The target was a zinc-binding protein from Betaproteobacteria.

Target sequence: MRSRSLPLVYACSGCSSVAQAANHLAVKLDREGKAEMSCISGVGGGVRSLVKTARSGRPVLALDGCALACVKACLANAGVQPDIHLVLNQLGARKRYQADCSEAELAVADAVVTEAAEALQRKIGRAAGADVLVDS

Starting minibinder sequence: SEPSPEEMRELLYFIAKLLRETPFSEKSGERLIAVAREHMDALSPREQRRVERIIERFRRRIRAQ

Backbone model:
């Protein structure tokens, strides 16, 4: 049973507008204390401590930029299914190369991603309360 | 970069869908409303009225919990 109070977030690191938005939003969640960002390339590379973190039982939010779903694939190879998987180009943001998402596109994705992280935080809070009730 | 007018219309339809279907917190919903209002001129007057009705319904839900 995992005792830490924050969900984990993993983000795409590719060069497209939506991949960079996914990384940006994951960093923002971490800086705001709504999730702990961990390293997807470490998971994909089989780095022992980072795979152990991914497999810890903490709730996992996976942020992919597009349908290739590289983050989800890396997690799956490590035996992890994300609790929430968001694909940014399915959240109103258009995939572009050599350009960023517009402020409007980013604001919409941010709202959805933030709500997802907060939902996972509430899930942790409920589980902690249930553990107290059943502990003997 | 800036979305084309057509891309902005699609984004506004998506915002409207989110406001109807997702139980957003007041903070997140108002952020989406601000985006929609800033870009409302990408929509026809009929479409604008539809989005405004969706916004009002969202705000009513927030007030009622």
């Amino acid at each position: 049973m995992r005792s830490r109070s924050l969900p984990l977030v993993y983000a795409c690191s590719g060069c497209s507008s939506v991949a960079q938005a996914a990384n940006h939003l994951a960093v923002k969640l971490d800086r705001e204390g709504k999730a702990e960002m961990s390293c997807i390339s470490g998971v994909g590379g089989g780095v022992r401590s980072l795979v152990k973190t991914a497999r810890s039982g903490r709730p996992v939010l996976a942020l992919d930029g597009c349908a290739l779903a590289c983050v989800k694939a890396c997690l799956a190879n490590a035996g992890v299914q994300p609790d929430i998987h968001l694909v940014l180009n399915q959240l109103g943001a258009r995939k572009r190369y050599q350009a960023d998402c517009s402020e409007a596109e980013l604001a919409v994705a941010d709202a959805v991603v933030t709500e997802a992280a907060e939902a996972l935080q509430r899930k942790i809070g409920r589980a902690a309360g249930a553990d107290v009730l059943v502990d003997s | 970069s800036e979305p084309s007018p057509e891309e902005m219309r699609e984004l506004l339809y998506f915002i409207a869908k989110l406001l109807r279907e997702t139980p957003f917190s007041e903070k997140s919903g108002e952020r989406l409303i601000a985006v929609a209002r800033e870009h409302m001129d990408a929509l026809s007057p009929r479409e604008q009225r539809r989005v405004e009705r969706i916004i009002e319904r969202f705000r009513r839900r927030i007030r009622a919990q």

All structures and all shifts in binding described here were computed, and none was measured.

The first candidate made the changes F14V/L32V/V35R in the starting design, the initial parent, and its predicted binding was much weaker. Binder Val14 kept the contacts of Phe14 with target Leu91 and Gly92 but lost Val108. Binder Val32 also lost target Val108 and only grazed Ala111, while binder position 35 shifted from target Ala104 to Ala107. Thinner packing around Val108 may have contributed, although no change was tested separately.

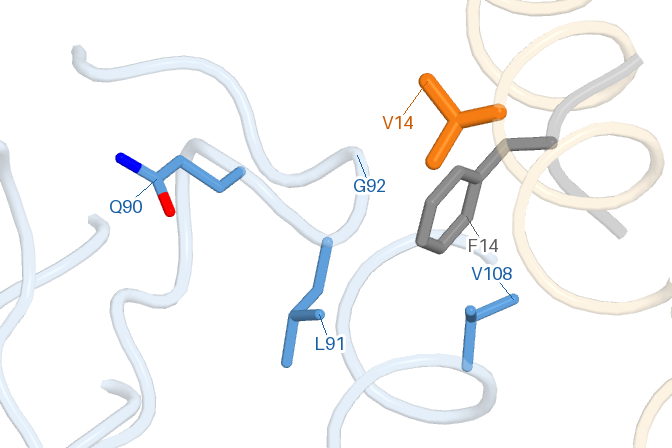
F14V beside target Gln90, Leu91, Gly92 and Val108, with the old side chain in gray, the new one in orange and target residues in blue. These views use one predicted model apiece and draw its polar contacts as dashes; only those that persist from model to model count as bonds in the text.

With L11E, predicted affinity was much lower. Leu11, in the binder's first helix, had rested against target Gly92, Ala104, Glu105 and Val108, and the candidate could not be placed reliably on the target. A carboxylate was probably ill suited to this largely nonpolar patch, particularly next to the negative charge of Glu105.

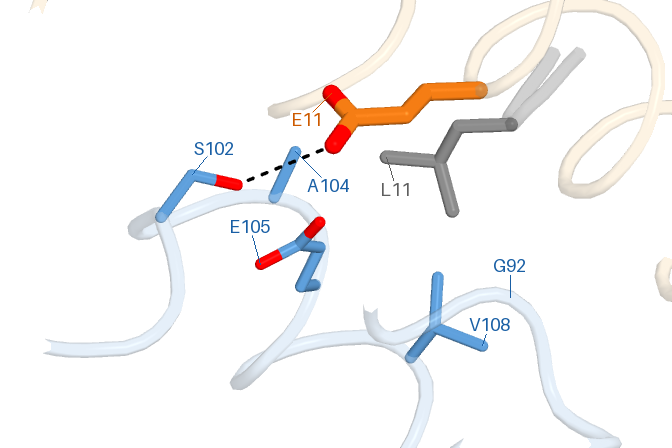
L11E with target Gly92, Ala104, Glu105 and Val108.

F24L was predicted to be harmless, though it brought no gain and was not kept. In the loop between the binder's helices, Phe24 had covered target Ala111, Val112 and Glu115, whereas the leucine only brushed Glu115. The ring's packing therefore appeared dispensable.

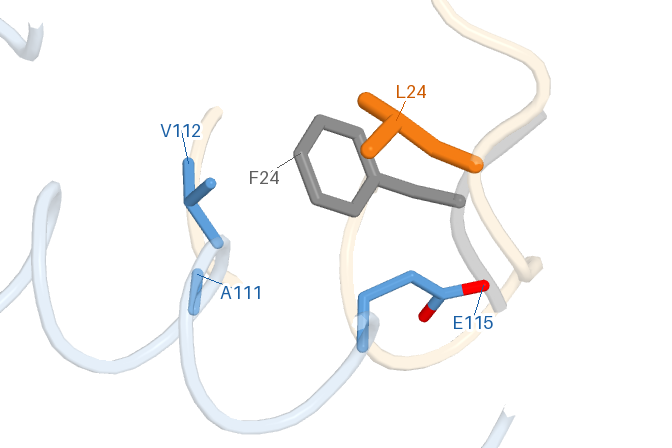
F24L near target Ala111, Val112 and Glu115.

The modelled interaction got weaker with F14H/L32G/H39S. The binder adopted a different pose, in which none of the new residues held a steady contact. Binder Phe14 and Leu32 had both lain against target Val108, while binder His39 had only skimmed target Ala104. Glycine removes the side chain and tends to destabilize helices, so L32G was a plausible but unproven cause.

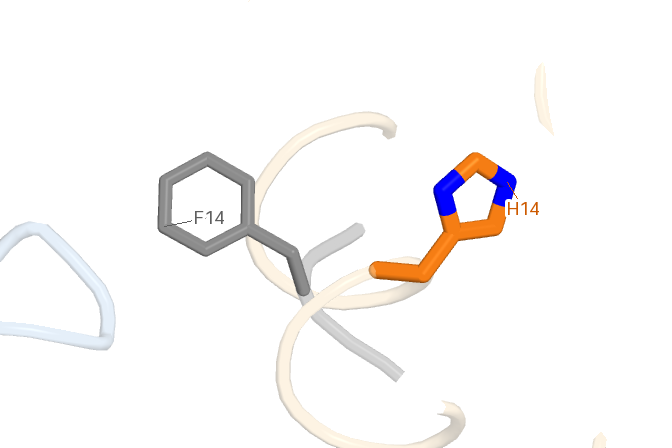
F14H, with the old binder laid onto the new pose and no target residue close enough to be drawn.

L32Y was predicted to diminish binding sharply. In the parent, Leu32 reached from the second helix to target Val108 and Ala111, and with tyrosine there the complex had no dependable pose. The space against this target helix may have been too tight for a rigid ring with a polar tip.

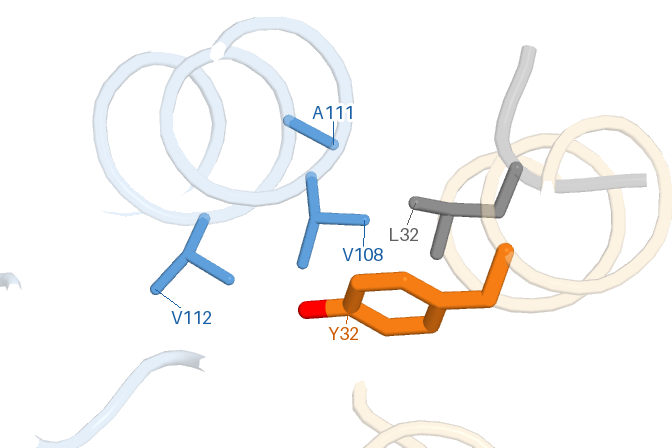
L32Y facing target Val108, Ala111 and Val112.

For E10D/F14Y/L32K, predicted binding was far weaker. The binder's placement was uncertain, leaving only the parent's contacts as a guide. The shorter Asp10 may have strained a salt bridge to target Arg94, Tyr14 added a hydroxyl near target Leu91, and Lys32 put a charge where leucine had met target Val108 and Ala111. These effects could not be separated.

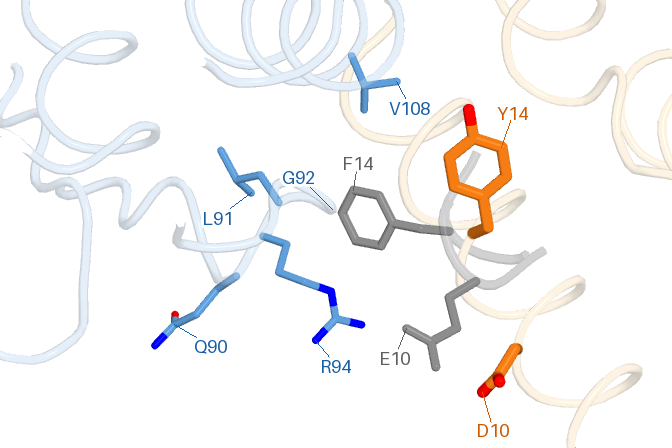
F14Y and E10D laid onto the parent's pose, with target Leu91, Gly92, Arg94 and Val108.

M8Q was predicted to be harmful. Binder Met8 had made only glancing contact with target Ala104, and glutamine made no lasting contact. Binder Ser1 also lost its hydrogen bonds to target Arg96 and Asp100. The marginal contact at position 8 did little to explain the result.

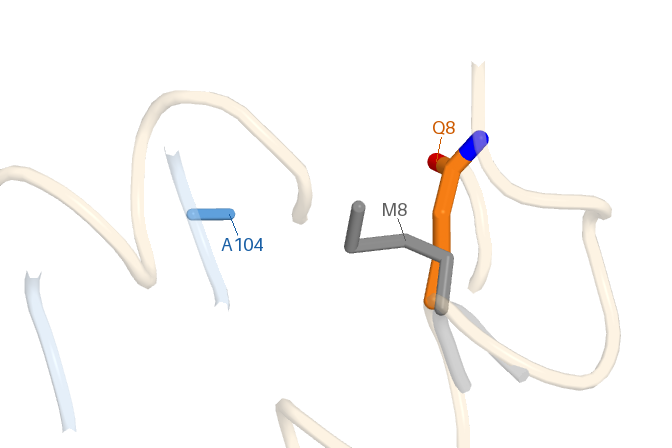
M8Q next to target Ala104.

Predicted affinity was about the same with R31K, and the parent was retained. Like binder Arg31, the lysine formed a salt bridge with target Asp110 and sat near the like charge of target Lys28, but it gave up the packing against Ala107 and Asp110. The charge pair seemed to matter more than the shape of the side chain.

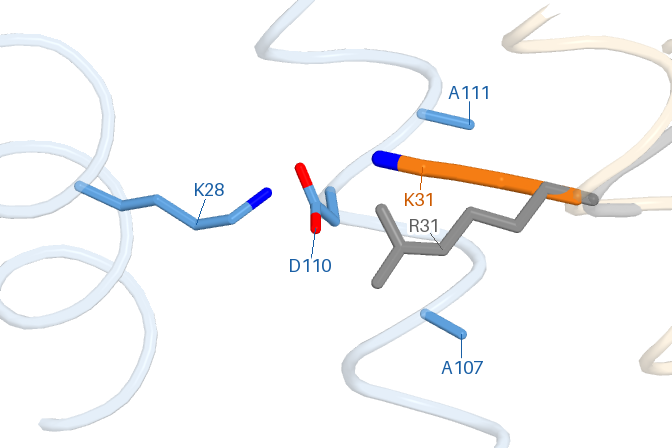
R31K among target Lys28, Ala107, Asp110 and Ala111.

E10D/I15Y/L32G made the modelled interaction much weaker, and no reliable pose emerged. Binder Ile15 and Leu32 had both touched target Val108, so enlarging one and removing the other's side chain could have spoiled the fit from two sides. Shortening binder Glu10, a partner of target Arg94, may have added to the loss.

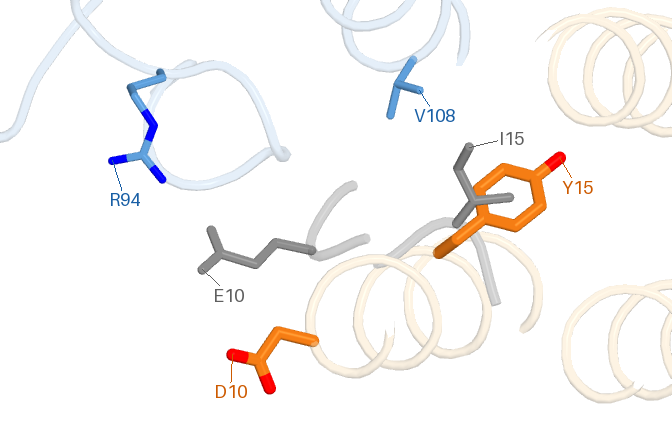
I15Y and E10D laid onto the parent's pose, with target Arg94 and Val108.

The single change P3W was predicted to be very harmful. Pro3, in the binder's N-terminal loop, had sat against target Ser102, and the candidate had no well-defined position on the target. The bulky indole probably could not be accommodated at this polar edge of the site.

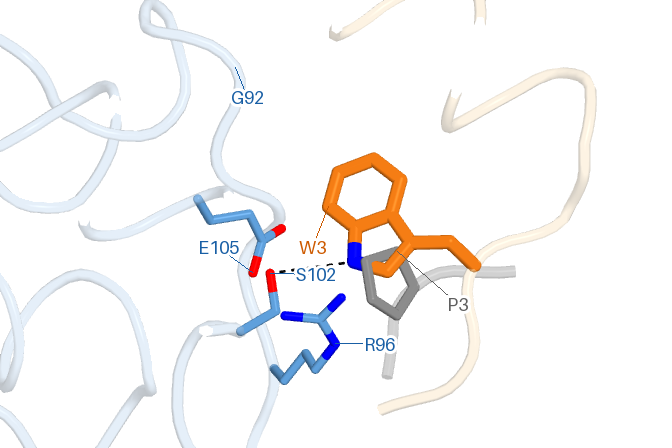
P3W with target Gly92, Arg96, Ser102 and Glu105.

The candidate carrying F24D/S28N/R31D had far lower predicted affinity and yielded no trustworthy pose. Binder Asp31 replaced the salt-bridge partner of target Asp110, and binder Asp24 replaced a ring that had touched target Glu115, so both could have been repelled. Binder Ser28 had hydrogen-bonded to Glu115, but the effect of asparagine could not be judged alongside two new acids.

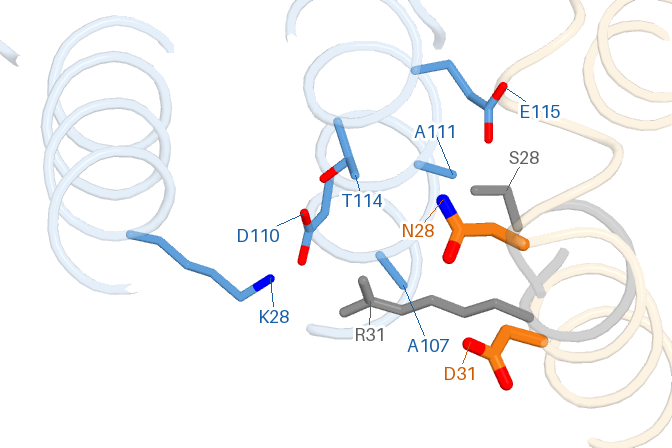
R31D and S28N laid onto the parent's pose, with target Lys28, Asp110, Thr114 and Glu115.

M8R/F14Y/L32Y was predicted to diminish binding greatly. The new contacts could not be established, but the changes replaced binder residues that had faced target Leu91, Gly92, Ala104, Val108 and Ala111. Because L32Y alone had caused a large loss, the result said little about the other two changes.

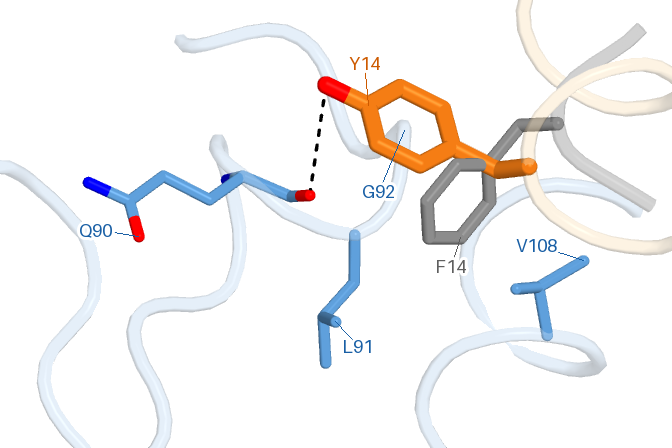
F14Y beside target Gln90, Leu91, Gly92 and Val108.

F14Q left predicted binding essentially unchanged and was not carried forward. Binder Gln14 lost the ring's contact with target Val108, but it still lay against Leu91 and Gly92 and added a hydrogen bond to the backbone of target Gln90. That bond may have offset the lost packing, suggesting that the position did not require an aromatic residue.

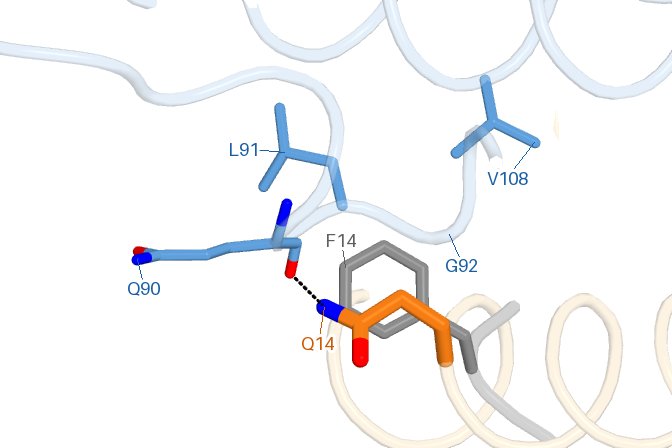
F14Q beside target Gln90, Leu91, Gly92 and Val108.

P3N was predicted to boost binding, and this candidate became the parent. Where proline had simply rested on target Ser102, binder Asn3 hydrogen-bonded to target Ser102 and Glu105 and packed against the latter. Binder Ser1 lost its hydrogen bond to target Arg96 and rearranged the one to Asp100, while binder Leu18 eased away from target Val112. The compact amide apparently suited its polar neighbours well enough to outweigh those losses.

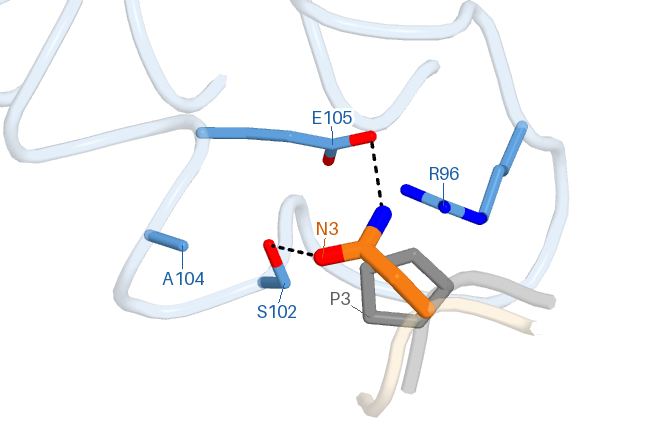
P3N with target Arg96, Ser102, Ala104 and Glu105.

On the new parent, S28R/L32M/V35M gave weaker predicted binding. The methionines kept the target partners of binder Leu32 and Val35. Binder Arg28 formed salt bridges with target Glu115 and Glu118, but it also approached the like charge of target Lys34, and binder Ser25 lost its hydrogen bonds to Glu115. Arginine may have displaced a useful interaction, although a cost from the more flexible methionines could not be excluded.

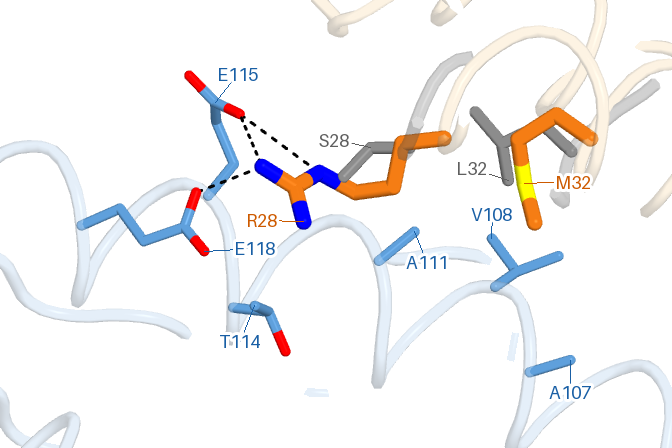
S28R and L32M along target Val108, Ala111, Thr114, Glu115 and Glu118.

The modelled interaction was about as strong with S25R, so the parent stayed the same. Binder Arg25 kept the backbone hydrogen bond to target Glu115 but lost the one made by the serine hydroxyl. It packed against Glu115 and target Arg122, whose positive charge lay close to its own. These gains and costs may have cancelled.

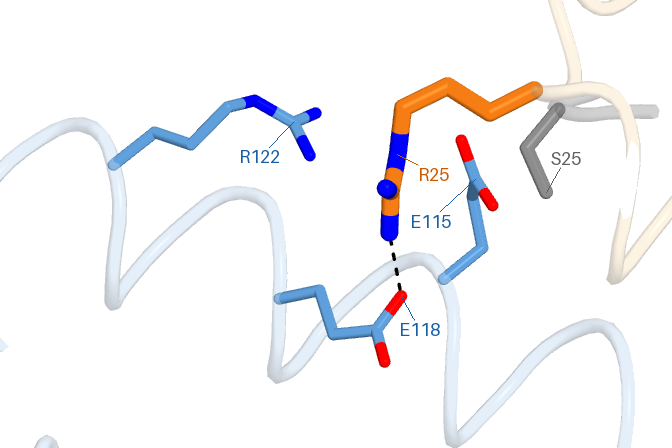
S25R near target Glu115, Glu118 and Arg122.

With E7I/R31Q/V35R, predicted affinity was much lower, and the binder could not be positioned with confidence. The changes removed the charges behind the salt bridges from binder Glu7 to target Arg94 and Arg96, and from binder Arg31 to target Asp110. They also put a long, charged side chain where binder Val35 had met target Ala104. Any of these could have contributed.

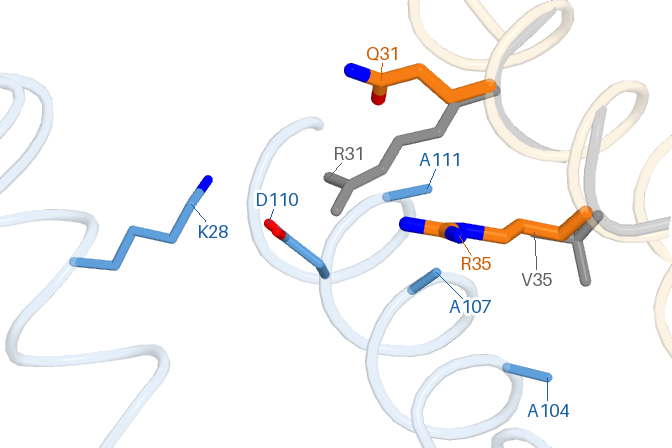
R31Q and V35R laid onto the parent's pose, with target Lys28, Ala104, Ala107 and Asp110.

L18I/R20L/S28N was predicted to be helpful, and all three changes were kept. Binder Asn28 hydrogen-bonded to target Glu115, as serine had, and added a hydrogen bond to Glu118 and packing against Thr114. Binder Ile18 only grazed target Val112, and binder position 20 had no steady contact before or after. Elsewhere, binder Val35 gained contact with target Val108. The contacts made Asn28 a plausible contributor, but no candidate isolated it, and the other changes could have acted through the binder's own helix.

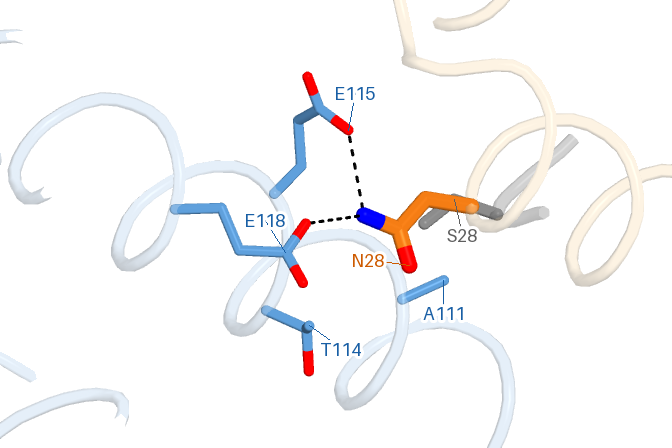
S28N with target Ala111, Thr114, Glu115 and Glu118.

The best design overall thus carried P3N/L18I/R20L/S28N. Its predicted binding was much stronger than that of the starting design, and its interface was modelled with confidence.

Final sequence: SENSPEEMRELLYFIAKILLETPFSEKNGERLIAVAREHMDALSPREQRRVERIIERFRRRIRAQ

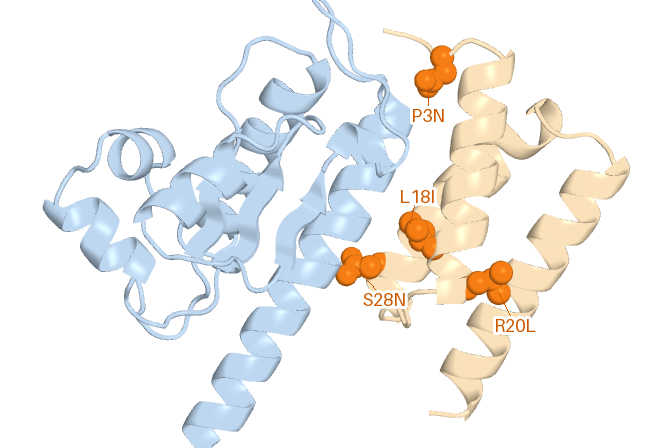
The whole final complex, with the target in pale blue, the binder in pale orange and the side chains that differ from the start as orange spheres.

Taken together, the predictions favored a nonpolar centre bordered by matched polar groups. Aliphatic side chains at binder Leu11, Ile15, Leu32 and Val35 covered the target helix bearing Ala104, Val108 and Ala111, with single changes giving the clearest support for the two leucines. Around them, the favored designs kept acids at binder positions 7 and 10 opposite the target's Arg94 and Arg96 region, and arginine or lysine at position 31 opposite target Asp110. They also used compact hydrogen-bonding residues: binder Asn3 for target Ser102 and Glu105 and, less certainly, binder Asn28 for target Glu115 and Glu118, with the backbone of binder residue 25 also holding Glu115. The binder tolerated glutamine at 14, leucine at 24 and arginine at 25.

The predictions argued against an acid at binder position 11, tyrosine at 32, tryptophan at 3 and glutamine at 8. On the weaker evidence of combined changes, they also disfavored shrinking or charging binder position 32, placing arginine at 35, facing target Asp110 and Glu115 with acids, and removing the existing salt bridges.